# A nanobody against a Chitinophagaceae response regulator

Target, a response regulator from Chitinophagaceae (possibly one domain of it): MNKILVVDDDLDILSLVKIMLTMNQFNVEAISRWEEIDTCMHHFKPDLVLLDVSLGDADGRDICKQMRRAEETADVPVILFSANAEMGKFINDCRAQAFIPKPFELSHLINTIKTYLN

Starting nanobody, numbered sequentially like the target: QVQLVETGGGLVQAGGSLRLSCAASGNIFNIYYFGWFRQAPGKQRELVAAINDAEFTIYADSVKGRFTISRDNTKGSVYLQMNSLKPEDTAVYYCAAVIEGPSGATKMYWGRGTQVTVSS

The predicted pose of the binder on its target:
């Protein structure tokens, strides 16, 4: 069962994604605070990270860049999601694999995740 | 636009049972998932159980074998049968509905919650 880490400070989005992914037989860890990412990466060792761009005083694009610099997380696929559709233009700059706009479709979220889990 | 109303909460002794009901009203024909979440004071809201439109179910490990989720698609209702209740099950229980709208965008609706208190 593939492990998905979801990071979003919107608790309703976390709950929605938790139910959708768990129902589709993923093992899901959902955190609302970007400061917990490093601990969760070591503890949970996700196969993919679904990462909100707007995380209070942090930016998911910067977090993705930092993951690429650390050997233990450099190859973990990252999908960014955001209510700002313009963020999809910048996924190559932070080396994210894909972008999902909010609001999103169930099938689009699931299919995008499956694309980057080999 | 969906409204969810939970009933069936209350005070129960450890080892006892409760049955929660949730009635959906409004545009109920596109409800893809129903879920029950719970939140104890000072704790993060957690998924307890969910059921899809084909009655496939999932449960949190802490409730497997004790809780049963079911749904009635004709009424737009979801139920949670809670047996062998423990004090750690004490929480506000929220009904949730996940809807895929005509545009395809997914949205979640929440009930107002019902208190479950399990005394030792």
């Amino acid at each position: 069962m593939n492990k998905i880490l979801v990071v979003d400070d919107d608790l309703d989005i976390l709950s929605l994604v938790k139910i959708m992914l768990t129902m589709n037989q993923f093992n899901v860890e959902a955190i609302s605070r970007w400061e917990e990412i490093d601990t969760c990466m070591h503890h949970f060792k996700p196969d993919l990270v679904l990462l909100d761009v707007s995380l209070g005083d942090a930016d998911g694009r910067d977090i993705c860049k930092q993951m690429r610099r650390a050997e233990e997380t450099a190859d973990v696929p990252v999908i960014l999601f955001s209510a700002n559709a313009e963020m999809g233009k910048f996924i190559n700059d932070c080396r994210a694999q894909a972008f999902i706009p909010k609001p999103f479709e169930l099938s689009h979220l699931i299919n995008t995740i499956k694309t980057y889990l080999n | 636009q969906v409204q969810l109303v939970e009933t069936g909460g209350g005070l129960v002794q450890a080892g006892g049972s409760l049955r929660l009901s949730c009635a959906a009203s409004g545009n109920i024909f596109n409800i893809y998932y129903f879920g029950w979440f719970r939140q104890a004071p000072g704790k993060q809201r957690e998924l307890v159980a969910a059921i899809n439109d084909a009655e496939f179910t999932i449960y949190a490990d802490s409730v497997k074998g004790r809780f049963t989720i079911s749904r009635d698609n004709t009424k737009g209702s979801v139920y949670l049968q809670m047996n062998s209740l423990k004090p750690e099950d004490t929480a506000v229980y929220y009904c949730a509905a996940v809807i895929e709208g005509p545009s395809g965008a997914t949205k979640m609706y929440w009930g107002r919650g019902t208190q479950v208190t399990v005394s030792s």

Every structure and binding effect described here came from a predictive model, and none was measured.

## The CDR loops around the target's helix and neighboring loop

The first design placed G104H in CDR3 of the starting nanobody, which served as the template, and predicted binding was about the same. The glycine had only grazed target E105, whereas histidine lay against it. That added contact brought no evident benefit, and the mutation was not kept.

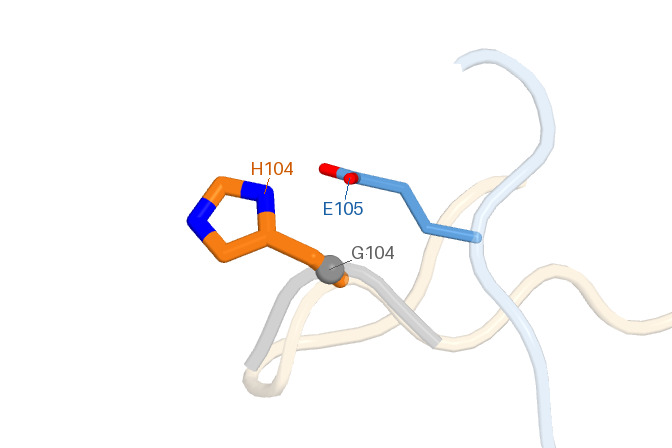
G104H near target E105, with the old side chain in gray, the new one in orange and target residues in blue. In every panel, a dashed line is a polar contact in that particular model; the text follows the consensus of the predictions, so the two can differ.

Y33D/F56T/S103R was predicted to be highly damaging. In CDR1, Y33 had rested against target M20, M23 and L106 and hydrogen-bonded to N24, while aspartate reached only I19. In CDR2, threonine lost most of F56's contact with target M23, and CDR3 position 103 stayed at the fringe of target E105. Replacing an aromatic ring with a short, charged group on a nonpolar patch was the likeliest cause, though the three mutations were not separated.

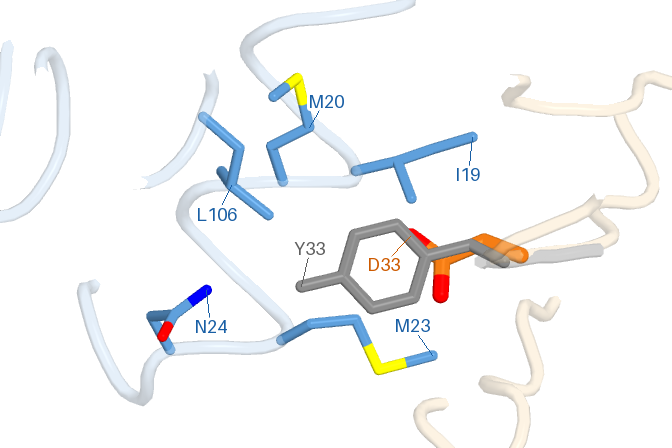
Y33D with target I19, M20, M23, N24 and L106.

The model also found Y33H/F34Y/T106S far less likely to bind. Histidine touched target I19 and M23 but gave up the tyrosine's contacts with M20, L106 and N24. Its CDR1 neighbor at 34 lost a faint contact with target I19. In CDR3, serine kept the main-chain hydrogen bond to target F104 and a bond to the backbone of target L106, but without threonine's methyl group it no longer met M20. Two mutations had thus uncovered the same methionine, and either could have contributed.

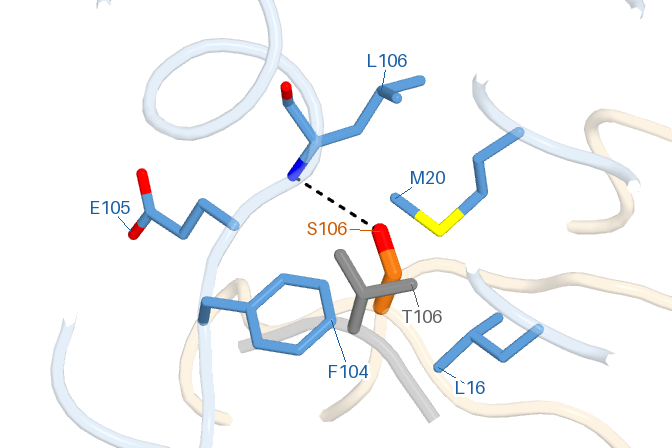
T106S with target L16, M20, F104, E105 and L106.

F34V/A50P/T106Q was predicted to be tolerated, with no real gain, so the template stayed. Valine at 34 made no lasting contact, while the compact proline in CDR2 touched target M23 as well as I19. Glutamine lay against target L106 and still bonded to its backbone, but lost M20 and the hydrogen bonds to target F104. Elsewhere, binder Q44 gained a hydrogen bond to target S32, binder L47 reached T22, and binder I58 left M23. These gains and losses may have offset one another.

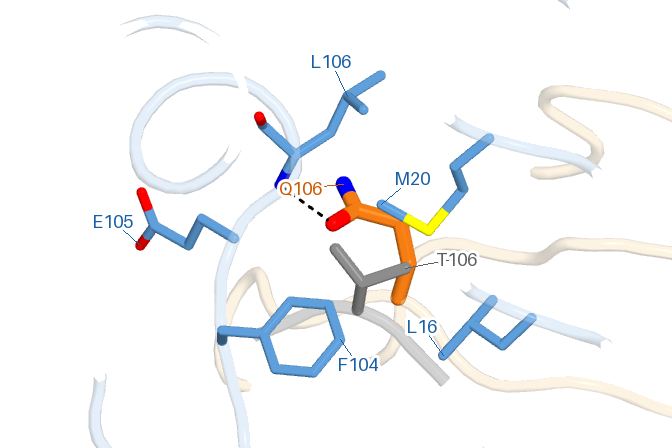
T106Q with target L16, M20, F104, E105 and L106.

G104F was computed to be neutral. Like histidine, the ring settled against target E105, and binder E100 gained a hydrogen bond to the backbone of target L106. Neither contact translated into a better prediction.

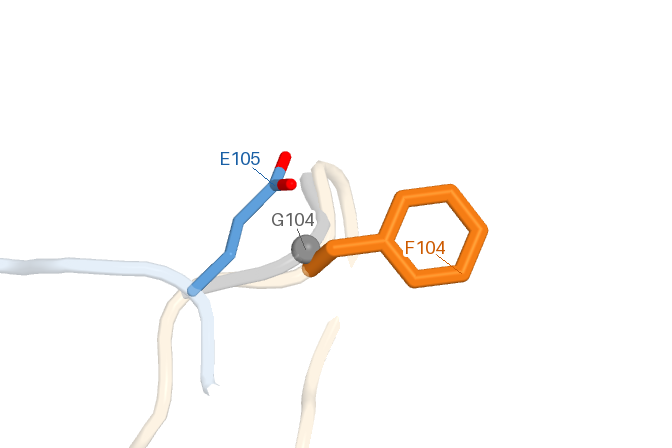
G104F beside target E105.

With G104R, predicted binding again held steady. Arginine could in principle have paired with target E105, but it only brushed that residue. Since glycine, two rings and a long positive side chain all fared alike, binder position 104 probably lay at a permissive edge of the interface.

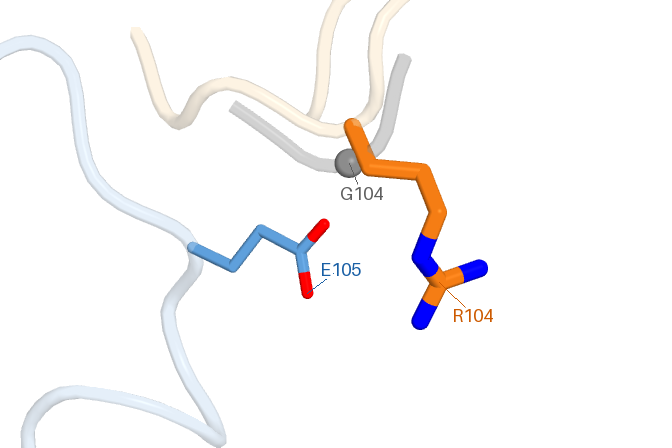
G104R beside target E105.

## CDR2 and CDR1 over target I19 and M23

A50L/N52Y/G104H was computed to be strongly unfavorable. In the template, the small CDR2 residues A50 and N52 sat against target I19 and M23, respectively. The model could not place the variant reliably, so its contacts could not be read. G104H had been harmless alone, which cast suspicion on the two enlarged CDR2 side chains.

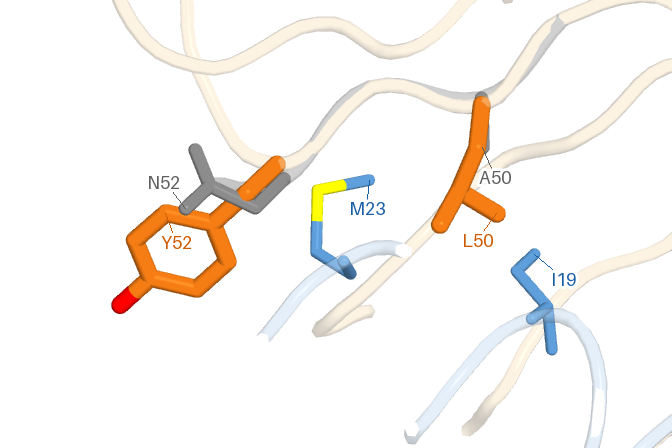
A50L and N52Y overlaid on the template's pose, with target I19 and M23.

A50L by itself also made predicted binding much weaker, and again left the binding mode uncertain. Leucine might seem a natural partner for target I19, but a hydrophobic side chain needs room as well as a matching surface. Alanine and proline had both been accommodated, suggesting that this space accepted only compact residues.

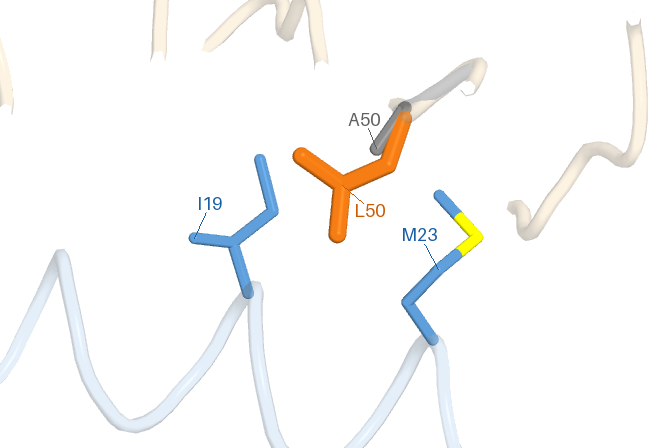
A50L overlaid on the template's pose, with target I19 and M23.

G35Y, in CDR1, was predicted to be severely damaging. The glycine had been in marginal contact with target I19, and no dependable complex emerged with tyrosine. The lack of a side chain may have been what left room for the target's helix, although the ring could also have disturbed the nanobody itself.

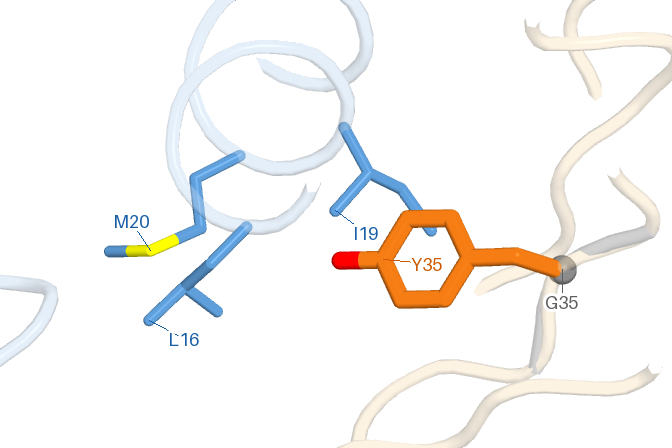
G35Y overlaid on the template's pose, with target L16, I19 and M20.

Y32E/F34M/F56G was about as likely to bind as the template, by the model, and was not adopted. Glutamate at CDR1 position 32 maintained the tyrosine's contact with target L106. Methionine at 34 had no persistent partner, and glycine at 56 all but lost target M23. Removing three aromatic rings at so little cost suggested that none was essential. It also pointed to Y33D, more than F56T, as the cause of that earlier triple mutant's decline.

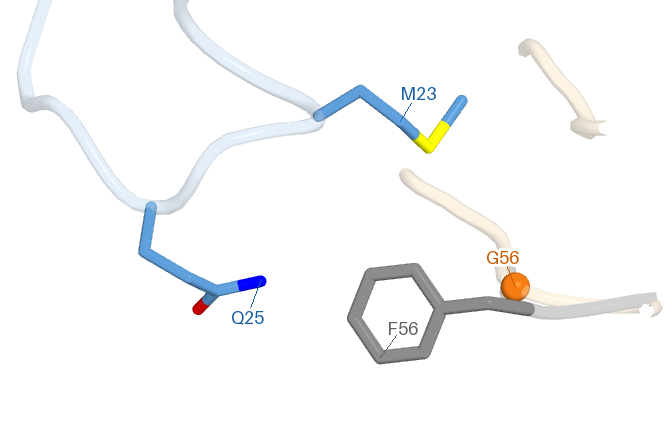
F56G with target M23 and Q25.

For N52H/A105I/M108A, predicted binding was far weaker. The template had N52 against target M23, and in CDR3 it had A105 against target P103 and M108 across target S15 and L16. The variant's placement was too uncertain to show what replaced these contacts. Crowding at 52 or 105 and a gap at 108 were all plausible explanations.

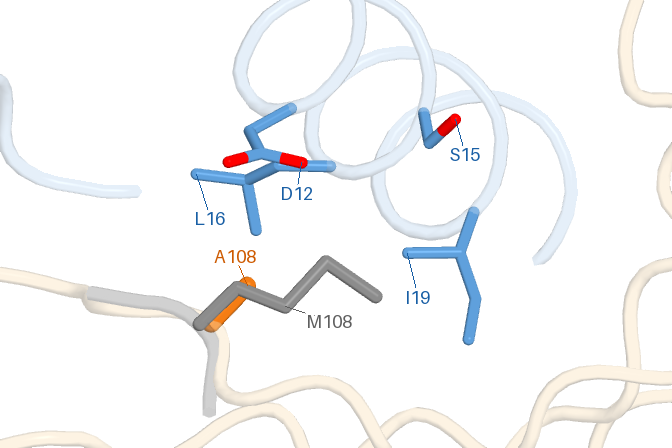
M108A with target D12, S15, L16 and I19.

I58K, in CDR2, was computed to be favorable and became the new template. Lysine touched target T22 and M23 just as isoleucine had, and framework residue L47 gained a contact with T22. Lysine's hydrocarbon stem can cover nonpolar surface while its charged tip stays in water, which may have suited this spot near the end of the target's helix. The benefit belonged to this one mutation, but the small change in contacts did not fully explain it.

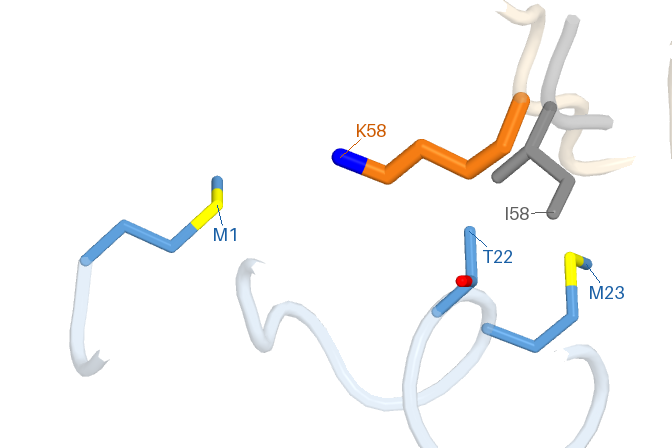
I58K with target M1, T22 and M23.

On this template, N52L was far less likely to bind, by the model. Asparagine had rested against target M23, and with leucine no trustworthy arrangement was found. Tyrosine and histidine at 52 had appeared in similarly poor designs, but leucine showed that a change here could be enough alone. The position seemed to need a short, polar side chain despite its nonpolar partner.

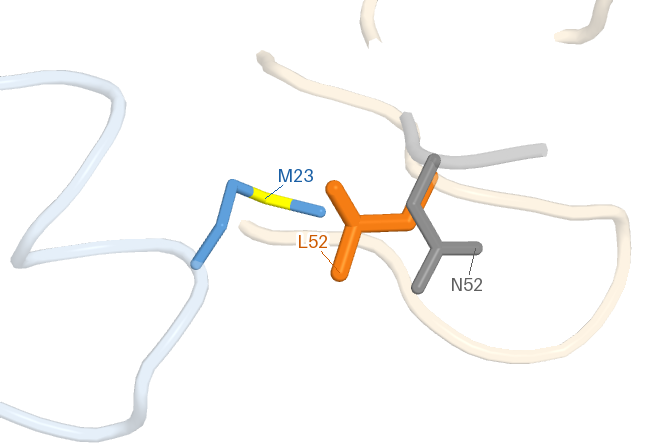
N52L overlaid on the template's pose, with target M23.

## CDR3 along the helix face, with CDR1 and CDR2 alongside

N52D/A54E/M108I was predicted to be advantageous, and all three mutations were carried into the template. Aspartate, close to asparagine in size and shape, preserved the contact with target M23. CDR2 position 54 had no regular partner before or after. Isoleucine at 108 retained target S15 and L16 and added D12, while framework F37 lost a contact with target I19. The branched side chain may have fitted the helix more closely than methionine, but its share could not be separated from that of the two new acidic residues.

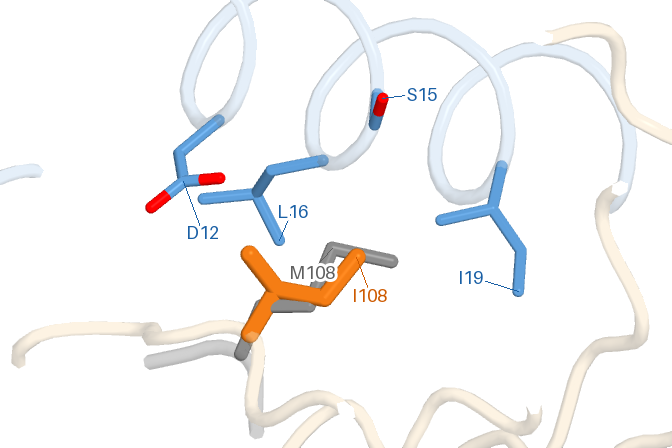
M108I with target D12, S15, L16 and I19.

Y32L/T106V/K107R made predicted binding stronger again, and this design took over as the template. Leucine at 32 kept the contact with target L106, and CDR3 position 107 remained only just within reach of target L16. The clearest change was at binder position 106, where valine replaced threonine's hydroxyl with a methyl group. It gave up the hydrogen bond to the backbone of target L106, kept the main-chain bond to target F104, and nestled against L16 and F104 as well as M20. Better filling of this hydrophobic pocket was a reasonable explanation, though T106V was not tested alone.

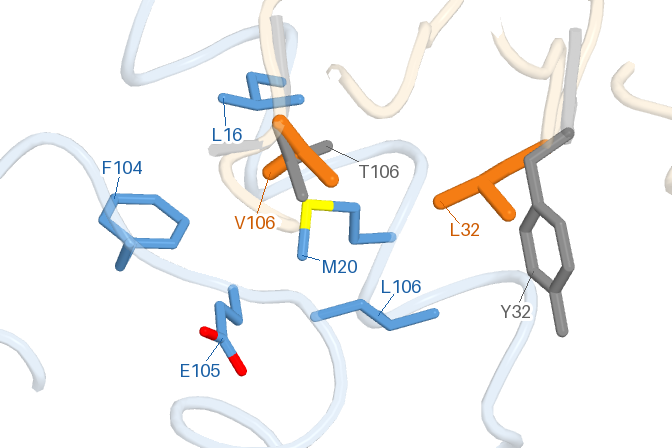
T106V and Y32L with target L16, M20, F104, E105 and L106.

E55D/K58I/V106S was computed to be unfavorable. CDR2 position 55 stayed clear of the target. Isoleucine at 58 still touched target T22 and M23 but could not make the hydrogen bond to Q25 that K58 formed in this template. Serine kept the main-chain bond to target F104 and touched target L106, but lost valine's nonpolar contacts with L16, M20 and F104. Binder Y33 also lost its bond to target N24, binder L47 left T22, and binder A50 left I19, which binder F37 regained. The result was consistent with both K58 and V106 being useful, without showing which mattered more.

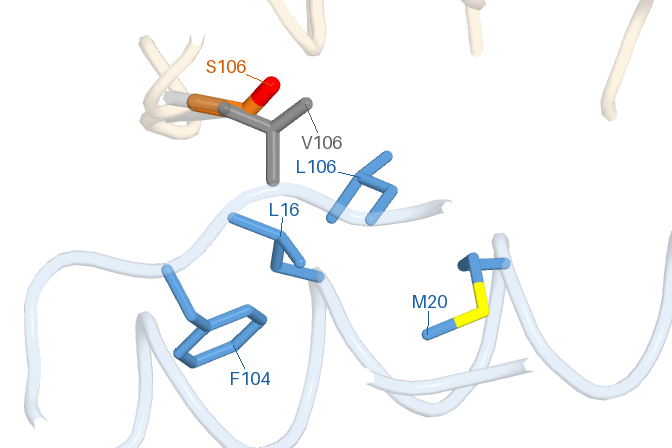
V106S with target L16, M20, F104 and L106.

Predicted binding was weaker with F34W/I51G/I108A, so the template was retained. Position 34 still only skimmed target I19, as did CDR2 position 51 with target M23. Alanine at 108 held on to target L16 but no longer reached D12 or S15. Binder F37 gained target I19 and binder V98 gained M20, while binder A50 lost I19. Reduced coverage of the helix was a likely cost, although the bulky tryptophan or the flexible glycine could have unsettled the nanobody's own structure.

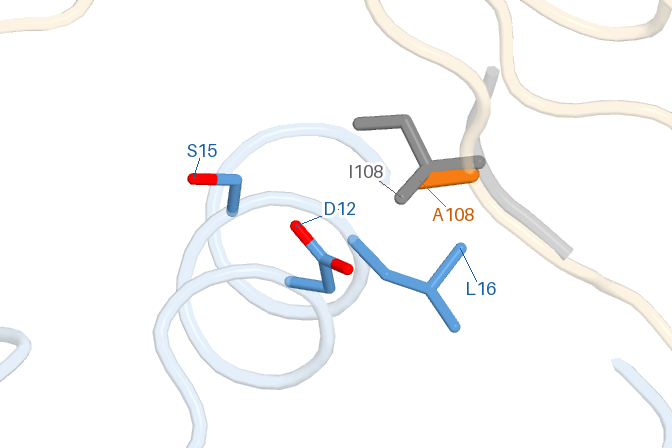
I108A with target D12, S15 and L16.

## The assembled interface

The best design carried Y32L/N52D/A54E/I58K/T106V/K107R/M108I. By the model it was far more likely to bind than the starting nanobody, and its interface was predicted with confidence.

Its sequence: QVQLVETGGGLVQAGGSLRLSCAASGNIFNILYFGWFRQAPGKQRELVAAIDDEEFTKYADSVKGRFTISRDNTKGSVYLQMNSLKPEDTAVYYCAAVIEGPSGAVRIYWGRGTQVTVSS

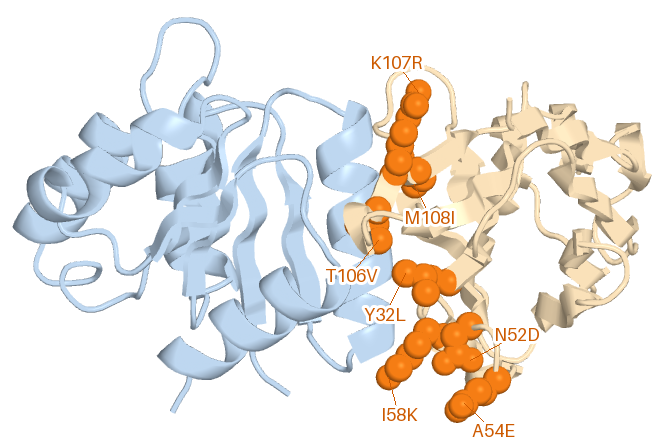
The whole final complex, with the target in pale blue, the binder in pale orange and side chains that differ from the start as orange spheres.

The predictions favored a binder that covered the nonpolar helix face formed by target L16, I19, M20 and M23 and extended onto the loop at target F104. Within the binder, they favored tyrosine at 33, spanning that face and bonding to target N24, and lysine at 58, lying over T22 and M23 with a bond to Q25. In CDR3, the best design used branched hydrophobic residues: V106 filled the pocket while pairing its backbone with target F104, and I108 covered target D12, S15 and L16. Binder F37, L47, V98, A105 and W110 completed the surface but were not varied, apart from A105I in one combination.

The model also favored glycine at binder position 35, a compact residue at 50, and asparagine or aspartate at 52. Bulk at 35 or 50 and leucine at 52 were the clearest things to avoid. Replacing Y33, or trimming 106 to serine or 108 to alanine, looked risky too, on evidence from combined mutations only. Binder positions 32, 34, 56 and 104 accepted varied side chains, and extra contact with target E105 offered no predicted advantage.